Client: Which surface of the target does this antibody Fv cover? The target is mesenchymal stem cell protein DSCD75, from Moraxellaceae.

Target sequence: MVVAGSTIQYRKRIRAFEKVTLKTKIVGIDARWMYIEQSMWVKGKPCSSALLRTGVTEGGRVIDTSRVLTALGQSEWELPPTGYVAEWIVSDADRPWPPVA

Starting design: VH: QVQLVQSGAEVKKPGSSVKVSCKASGGSSGIYAFSWVRQAPGQGLEWMGGIIPIIAFTNYAQKFQGRVTITADESTSTAYMELSSLRSEDTAVYYCARTEGEGLLKPKTSGVALPIWGQGTTVTVSS VL: QSALTQPASVSASPGQSITISCTGTSSDVKLIKKISWYQQHPGKAPKLLIFDVSKRPSGVSHRFSGSKSGNTASLTISGLQAEDEADYYCASLGKNFPWVFGTGTKVTVL

A model of the two together, with the target as the first chain:
């Protein structure tokens, strides 16, 4: 699995030695990428939230999500990116490569 | 080819927790899902939850939400199920089961079946 | 989640054929399309017999066959033998990865 992009919000400081619960949810699937929301929680309160663009790899190449879903018995599952996920995808596609800085 | 070996039987008091392990051997690779299924004495099979390690995804049956935690350690090919706040009605045999992995030349179940089962772990909750 | 309903028990004499039904609600036709069947002898883990309604894994006897009609999947055991005395479960993988197991059927060989 590779992470091809990410964005993160930090809302609340996590102090040293606090017990952190990590919550993960798939929030979008397109032809190549699975979009995962991953959040950190302390005592039932959210501290940060990341949105990740992830891909499953085989032989060093990202494989189509249709193959991943078929292997999981979920070939009919559709979760197209919507809302803030879709807007992030559009916005992130405009970032220059190579970078201007 | 893939075998699942579970940890041994446990006797627990009400209110405590139990953590059962399930170790895969025989070439555990590709895209697969673990499921935990329990069976109380004289009862049917009851799905508790599952994990898809490669995408770090877990899902729990609503009945167990808040009491069950399912994890996996890919370095040891081991899945875990922890059930907290145990009650006498949690007395059961706990099975792990797994789908086939992708990348093996098995034209088989493609995730729509559970072909691979552990031997079961008896958990007895007694007052 | 939806239940898959099976008869509680079925019995027949050696050599006969039996059929075990697995019925979903009318809203669960998609579950029936992906039914798998499991055999469980006392004290043993379930063993996969049939998947994807009618496909048989290698090593499973041709005496076991699966079918569906409408909102009901069926397992047929032909040429019933003493070792077929066991519990039988249908199951299906639902949307978003939950497994739904049928209520189970005890098969008795008379």
């Amino acid at each position: 699995m590779v992470v091809a992009g990410s964005t993160i919000q930090y809302r609340k400081r996590i102090r040293a030695f606090e017990k952190v619960t990590l919550k993960t949810k798939i929030v979008g699937i397109d032809a190549r990428w699975m979009y995962i929301e991953q959040s950190m929680w302390v005592k039932g309160k959210p501290c940060s939230s990341a949105l990740l663009r992830t891909g499953v790899t085989e032989g060093g190449r990202v494989i189509d999500t249709s193959r991943v879903l078929t292997a999981l018995g979920q070939s009919e599952w559709e979760l197209p990116p919507t809302g803030y996920v879709a807007e992030w995808i559009v916005s992130d596609a405009d970032r220059p490569w190579p970078p201007v800085a | 080819q893939v075998q699942l070996v579970q940890s041994g039987a446990e006797v627990k008091k009400p209110g405590s927790s139990v953590k059962v392990s399930c170790k895969a051997s025989g070439g555990s690779s590709g895209i697969y899902a673990f499921s935990w299924v329990r069976q109380a004495p004289g009862q049917g099979l009851e799905w508790m939850g599952g994990i898809i390690p490669i995408i770090a995804f877990t899902n729990y049956a609503q009945k167990f939400q808040g009491r069950v935690t399912i994890t996996a350690d890919e370095s040891t090919s081991t899945a875990y199920m922890e059930l907290s706040s145990l009650r006498s009605e949690d007395t059961a045999v706990y099975y792990c089961a797994r789908t086939e992995g992708e990348g093996l030349l098995k034209p088989k179940t493609s995730g729509v079946a559970l072909p691979i089962w552990g031997q079961g772990t008896t958990v007895t909750v007694s007052s | 989640q939806s239940a898959l309903t099976q008869p509680a028990s079925v019995s027949a004499s050696p050599g006969q054929s039996i059929t075990i039904s697995c019925t979903g609600t009318s809203s669960d036709v998609k579950l029936i399309k992906k039914i798998s069947w499991y055999q469980q002898h006392p004290g043993k883990a379930p063993k996969l017999l049939i998947f994807d309604v009618s496909k048989r894994p290698s090593g499973v006897s041709h005496r076991f066959s699966g079918s569906k009609s409408g909102n009901t999947a069926s397992l047929t055991i032909s040429g019933l033998q003493a070792e077929d005395e066991a519990d039988y479960y249908c199951a299906s993988l639902g949307k978003n990865f939950p497994w739904v197991f049928g209520t189970g059927t005890k098969v008795t060989v008379l």

Consultant: It covers a hydrophobic helix bearing Val68, Ala71 and Leu72, the following loop from Gly73 to Trp77, and nearby strand residues Ile26 and Met34. The heavy chain lies mainly over the helix and strands, and light-chain CDR-L3 over the loop. Numbering is sequential along each chain. The structures are predicted, and each mutation's effect is inferred from them rather than measured.

Client: The starting design is our baseline. What about heavy-chain Ile31 to Leu with heavy-chain Gly111 to Ser?

Consultant: Ile31 rests on target Val68, Ala71 and Leu72, while Gly111 grazes Ala71, Leu72 and Gly73. Predicted affinity falls. Leu31 loses Ala71, whose backbone now hydrogen-bonds to Ser111. Light-chain Lys30 gains a salt bridge to target Glu76, but light-chain Phe97 leaves target Leu72, and the backbone hydrogen bond between heavy-chain Ser110 and target Gly73 breaks. Either mutation could be responsible.

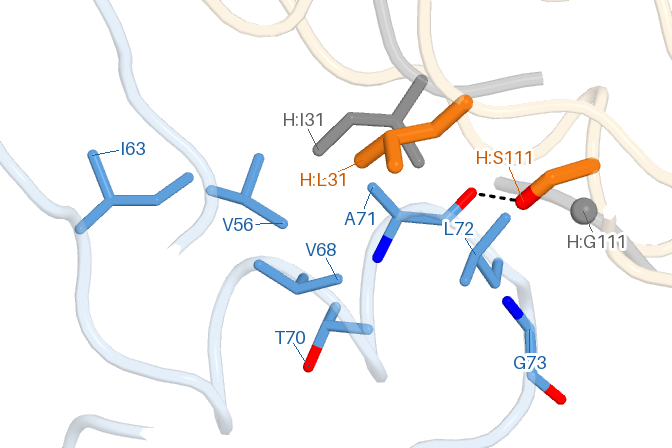
Heavy-chain Ile31 to Leu and Gly111 to Ser near target Val68, Ala71, Leu72 and Gly73, with old side chains gray, new ones orange and target residues blue. Only one of the repeated predictions is pictured each time, with dashes for its possible hydrogen bonds; a bond that most other predictions lack is treated as absent in the text.

Client: And heavy-chain Val112 to Ile?

Consultant: Val112, in CDR-H3, just brushes target Gly73. Predicted binding is about the same, so the baseline stays. Isoleucine sits more fully against Gly73, but a glycine presumably offers little surface to bury.

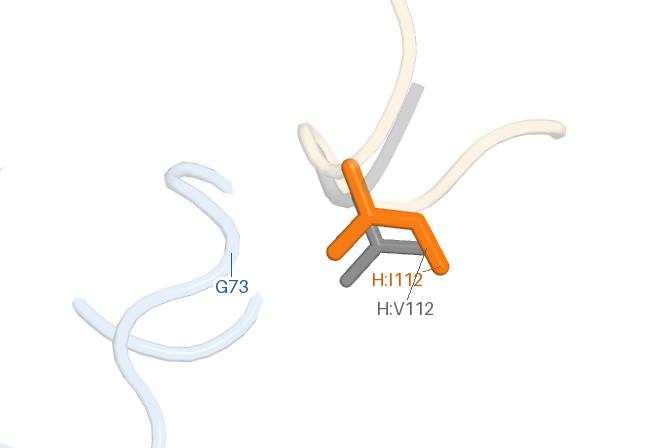
Heavy-chain Val112 to Ile beside target Gly73.

Client: What does heavy-chain Tyr32 to Leu do?

Consultant: This CDR-H1 tyrosine makes glancing contact with target Leu72. Predicted binding is weaker. Leucine finds no steady contact, and neighbouring heavy-chain Ile31 loses target Ala71, so the ring may help position its loop.

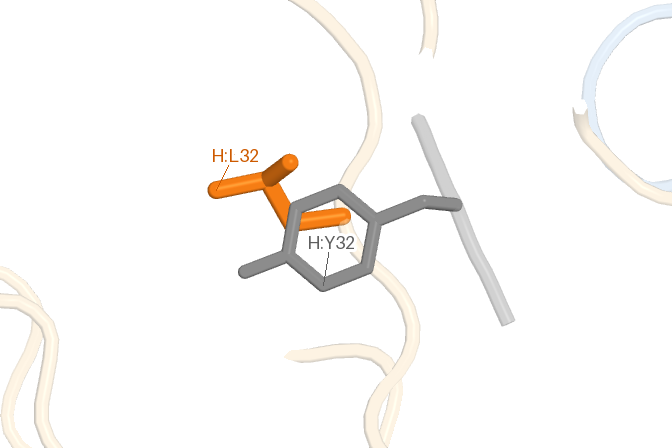
Heavy-chain Tyr32 to Leu, with no target residue close enough to draw.

Client: How about light-chain Gly94 to Leu?

Consultant: Gly94, in CDR-L3, hydrogen-bonds through its backbone to target Gln74. Predicted affinity holds level, and glycine stays. Leucine keeps the same bond and adds no packing, which probably explains the indifference.

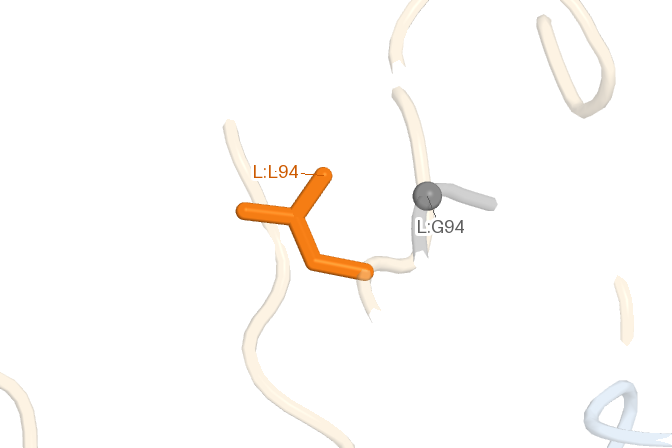
Light-chain Gly94 to Leu, with no target residue near enough to show.

Client: Suppose the step is heavy-chain Gly111 to Asp?

Consultant: The glycine skims target Ala71, Leu72 and Gly73 at the helix's end. The mutation lowers predicted affinity. Aspartate presses against Ala71, and heavy-chain Ser110 loses its bond to Gly73, as it does with serine here. A side chain may push the backbones apart.

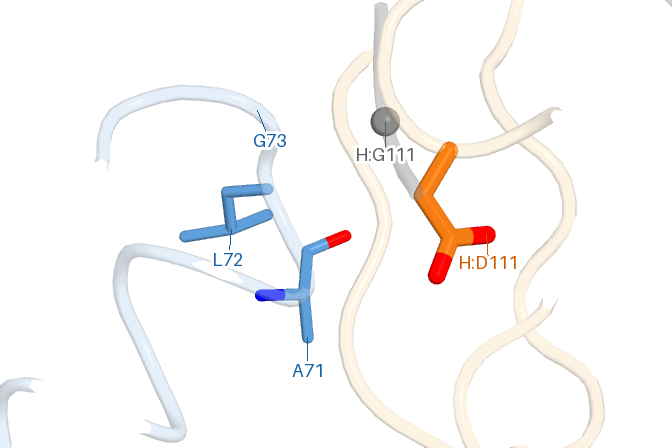
Heavy-chain Gly111 to Asp by target Ala71, Leu72 and Gly73.

Client: What of heavy-chain Tyr32 to Phe with light-chain Phe97 to Ser?

Consultant: Tyr32 brushes target Leu72, and Phe97, in CDR-L3, nestles among Leu72, Gln74 and Trp77. The pair gives weaker predicted binding. The antibody cannot be placed reliably, so there are no new contacts to interpret. Losing the Phe97 ring is a plausible cause, but it is not isolated.

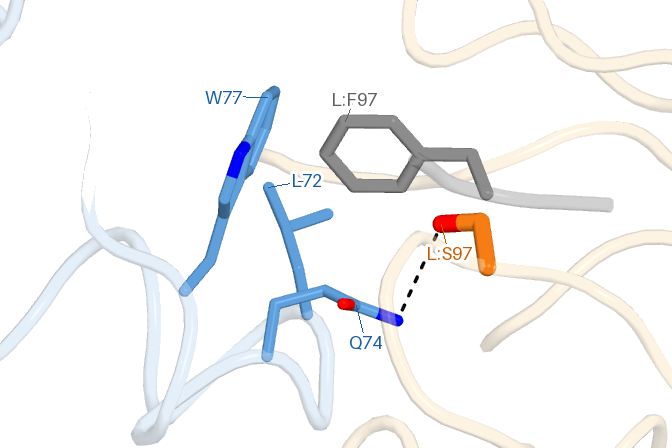
Light-chain Phe97 to Ser with target Leu72, Gln74 and Trp77.

Client: And heavy-chain Gly111 to Pro with light-chain Phe97 to Leu?

Consultant: Both old residues meet target Leu72 and its neighbours, the glycine only lightly. Predicted affinity drops. Proline lies against target Ala71 and Leu72, and heavy-chain Leu104 gains a backbone hydrogen bond to target Glu58. However, Leu97 merely grazes target Gln74, and heavy-chain Ser110 lets go of target Gly73. Both mutations may contribute.

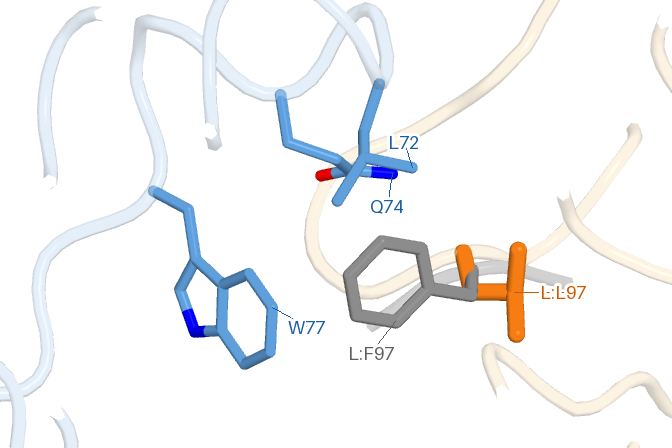
Light-chain Phe97 to Leu near target Leu72, Gln74 and Trp77.

Client: Still on the starting design, what about light-chain Lys95 to Tyr?

Consultant: Lys95, in CDR-L3, scarcely reaches target Gln74 and Trp77. Predicted affinity rises sharply, making this the baseline. Tyrosine settles against Trp77, whose broad indole probably suits a ring better than a flexible, charged chain. Elsewhere, heavy-chain Ala56 meets target Met1 and heavy-chain Gln65 meets target Thr21 and Lys23, while light-chain Leu93 leaves target Gly73.

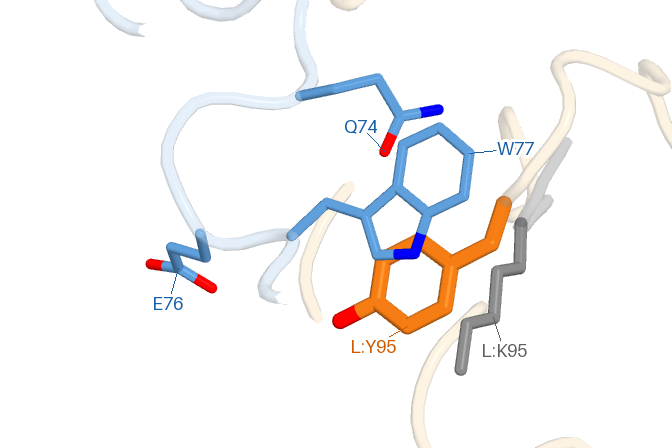
Light-chain Lys95 to Tyr by target Gln74, Glu76 and Trp77, with the old binder laid onto the new pose.

Client: What happens with heavy-chain Val112 to Gly?

Consultant: In this baseline, valine leans on target Gly73. Predicted binding is stronger, and the mutation is carried forward. Glycine only skims Gly73, heavy-chain Gln65 loses target Thr21, and heavy-chain Gly66 loses a backbone hydrogen bond to target Lys19. These contacts do not explain the gain.

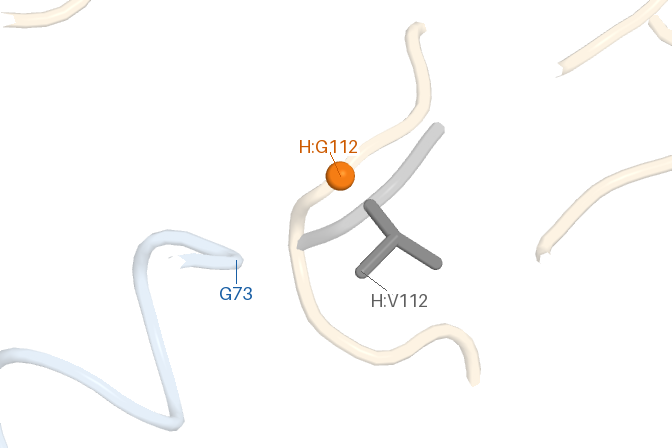
Heavy-chain Val112 to Gly next to target Gly73.

Client: How does heavy-chain Asn59 to Asp fare?

Consultant: Asn59, in CDR-H2, has no steady target contact. Predicted affinity falls steeply. Aspartate has none either, yet heavy-chain Gln65 leaves target Lys23, and hydrogen bonds vanish from heavy-chain Ser110 to target Gly73 and from light-chain Asn96 to the backbone of target Ile26. Perhaps an unpaired negative charge near the interface unsettles the fit.

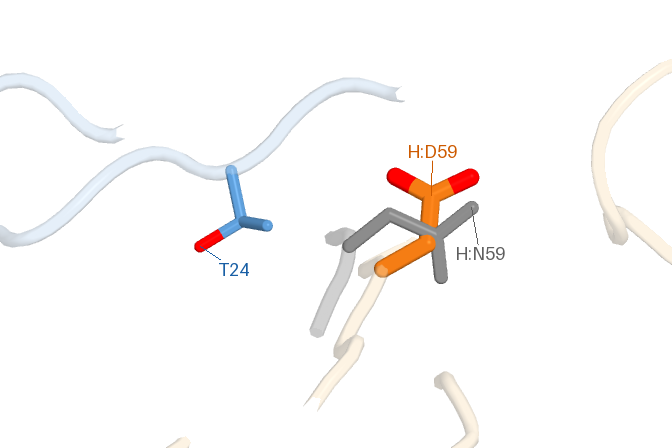
Heavy-chain Asn59 to Asp near target Thr24.

Client: Take light-chain Lys30 to Gly with light-chain Tyr95 to Pro.

Consultant: Lys30, in CDR-L1, makes no lasting contact, while Tyr95 lies on target Trp77. Predicted binding hardly changes, so neither is kept. Proline also rests on Trp77, suggesting that a nonaromatic ring can serve, though the mutations could be offsetting each other.

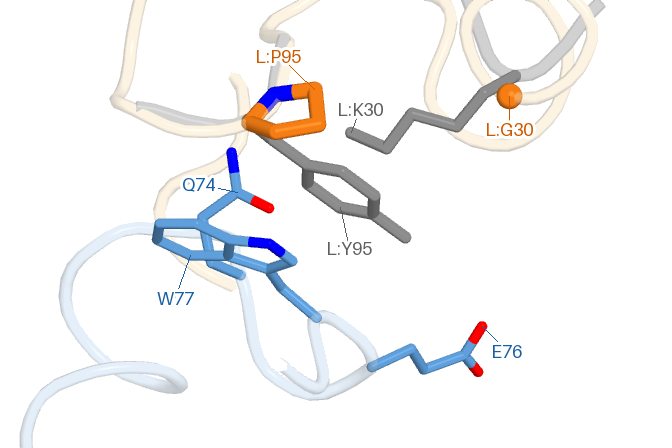
Light-chain Tyr95 to Pro and Lys30 to Gly, with target Gln74, Glu76 and Trp77.

Client: What about light-chain Phe97 to Leu by itself?

Consultant: The ring now sits among target Ile26, Leu72, Gln74 and Trp77. Predicted binding is far weaker. Leucine retains only a faint touch on Gln74. Light-chain Asn96 also loses its packing on target Ile26, and heavy-chain Gln65 and Ser110 lose target Lys23 and Gly73, respectively. Hydrophobicity alone seems insufficient: the broad ring probably bridges strand, helix and loop.

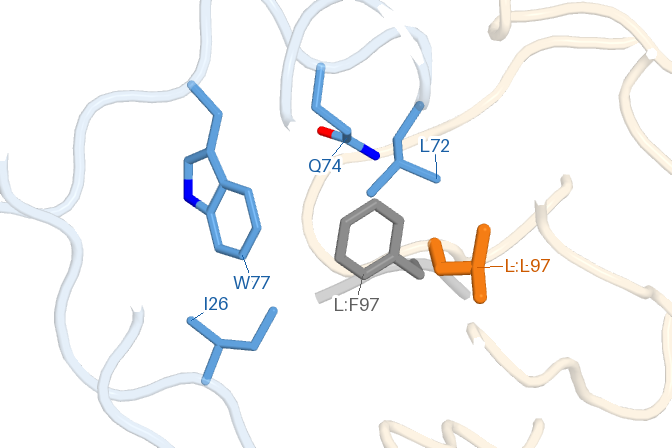
Light-chain Phe97 to Leu among target Ile26, Leu72, Gln74 and Trp77.

Client: And heavy-chain Phe34 to Ser with light-chain Tyr95 to Pro?

Consultant: Phe34, in CDR-H1, has no steady hold on the target, and Tyr95 contacts target Trp77. Predicted affinity rises, so both join the baseline. Proline keeps Trp77, Ser34 makes no steady contact, and heavy-chain Ser110 loses its bond to target Gly73, which therefore looks dispensable. The contacts leave the gain unexplained, and neither mutation can take sole credit.

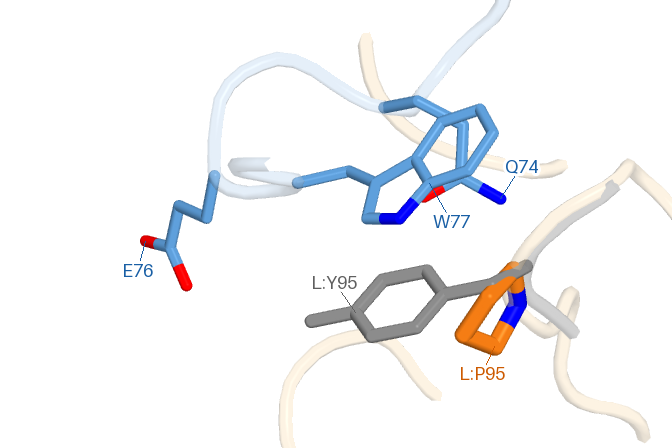
Light-chain Tyr95 to Pro beside target Gln74, Glu76 and Trp77.

Client: From there, light-chain Pro95 to Ser?

Consultant: Proline sits against target Trp77. This step weakens predicted binding. Serine still touches Trp77, but the salt bridge from light-chain Lys33 to target Glu76 disappears. A small polar side chain may support this region less well than a proline or tyrosine ring.

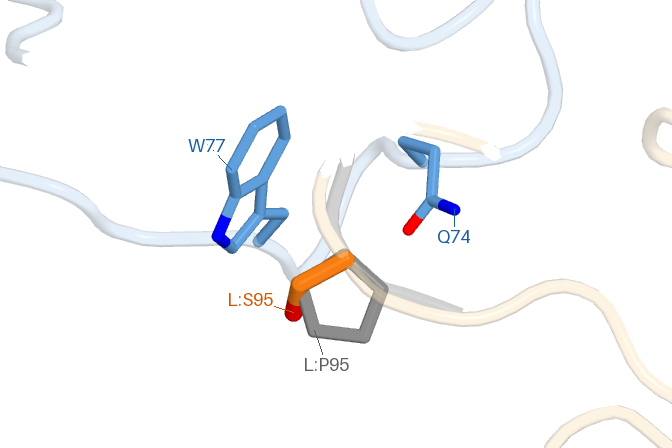
Light-chain Pro95 to Ser with target Gln74 and Trp77.

Client: What does heavy-chain Tyr32 to Leu do on this baseline?

Consultant: Tyrosine still only grazes target Leu72. Predicted affinity falls. Leucine now fits against Leu72, and heavy-chain Leu105 reaches target Ile63, but heavy-chain Ile31 loses target Ala71 and Leu72, and heavy-chain Ile55 loses target Ile36. As before, tyrosine seems to matter by positioning its neighbours.

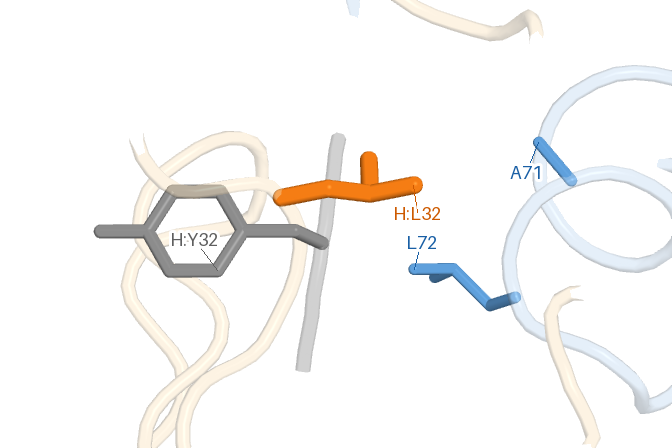
Heavy-chain Tyr32 to Leu near target Ala71 and Leu72.

Client: How about heavy-chain Leu104 to Ile?

Consultant: This CDR-H3 leucine has no consistent target contact. Predicted affinity is essentially unchanged, so leucine stays. Isoleucine meets target Glu58 and makes a backbone hydrogen bond to target Arg67, but these added contacts apparently bring no net benefit.

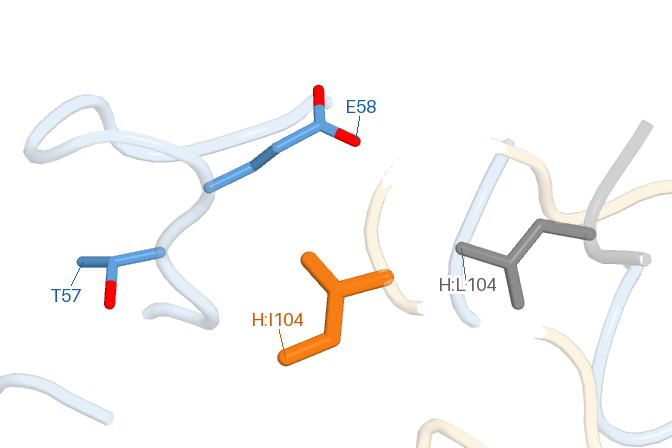
Heavy-chain Leu104 to Ile by target Thr57 and Glu58, with the old binder laid onto the new pose.

Client: And heavy-chain Gly112 to Ser with light-chain Gly94 to Asn?

Consultant: Gly112 skims target Gly73, and the Gly94 backbone bonds to target Gln74. Predicted binding becomes much weaker. Both contacts survive, and light-chain Leu93 gains Gly73, but light-chain Asn96 loses its hydrogen bond and packing with target Ile26. Replacing the glycines may reshape the loops. Leucine is tolerated at light-chain 94 in the starting design, but that does not settle which mutation matters here.

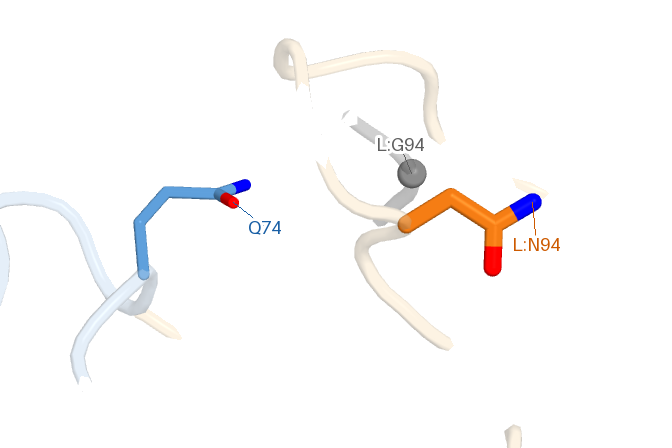
Light-chain Gly94 to Asn beside target Gln74.

Client: Which design comes out best overall?

Consultant: The one carrying heavy-chain Phe34 to Ser, heavy-chain Val112 to Gly and light-chain Lys95 to Pro. Its predicted binding is far stronger than the starting design's, and its interface is modelled with confidence.

Final design: VH: QVQLVQSGAEVKKPGSSVKVSCKASGGSSGIYASSWVRQAPGQGLEWMGGIIPIIAFTNYAQKFQGRVTITADESTSTAYMELSSLRSEDTAVYYCARTEGEGLLKPKTSGGALPIWGQGTTVTVSS VL: QSALTQPASVSASPGQSITISCTGTSSDVKLIKKISWYQQHPGKAPKLLIFDVSKRPSGVSHRFSGSKSGNTASLTISGLQAEDEADYYCASLGPNFPWVFGTGTKVTVL

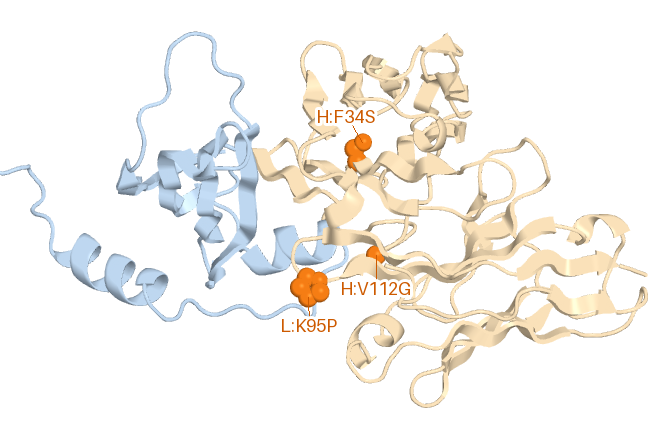
The whole final complex, with the target pale blue, the binder pale orange and side chains that differ from the start as orange spheres.

Client: So what does this target want from a binder?

Consultant: The predictions favor an aromatic ring at light-chain 97, spanning target Ile26, Leu72, Gln74 and Trp77, and proline or tyrosine at light-chain 95 against Trp77. Polar contacts surround these: light-chain Gly94 bonds to target Gln74, light-chain Asn96 bonds to the target Ile26 backbone, and light-chain Lys33 pairs with target Glu76.

In the favored design, the heavy chain supplies hydrophobic cover. Its Ile31 and Ile52 lie on the target helix, apparently helped by Tyr32, while its Ile54, Ile55 and Phe57 cover target Val56, Met34, Ile36 and Thr24 to Ile26. Glycine is favored at heavy-chain 111 and 112, beside target Gly73.

The predictions argue against aspartate at heavy-chain 59 or 111, leucine at heavy-chain 32, lysine or serine at light-chain 95, and replacing the glycines at heavy-chain 112 and light-chain 94 together with serine and asparagine. They also strongly disfavor giving up the ring of light-chain Phe97, even for hydrophobic leucine.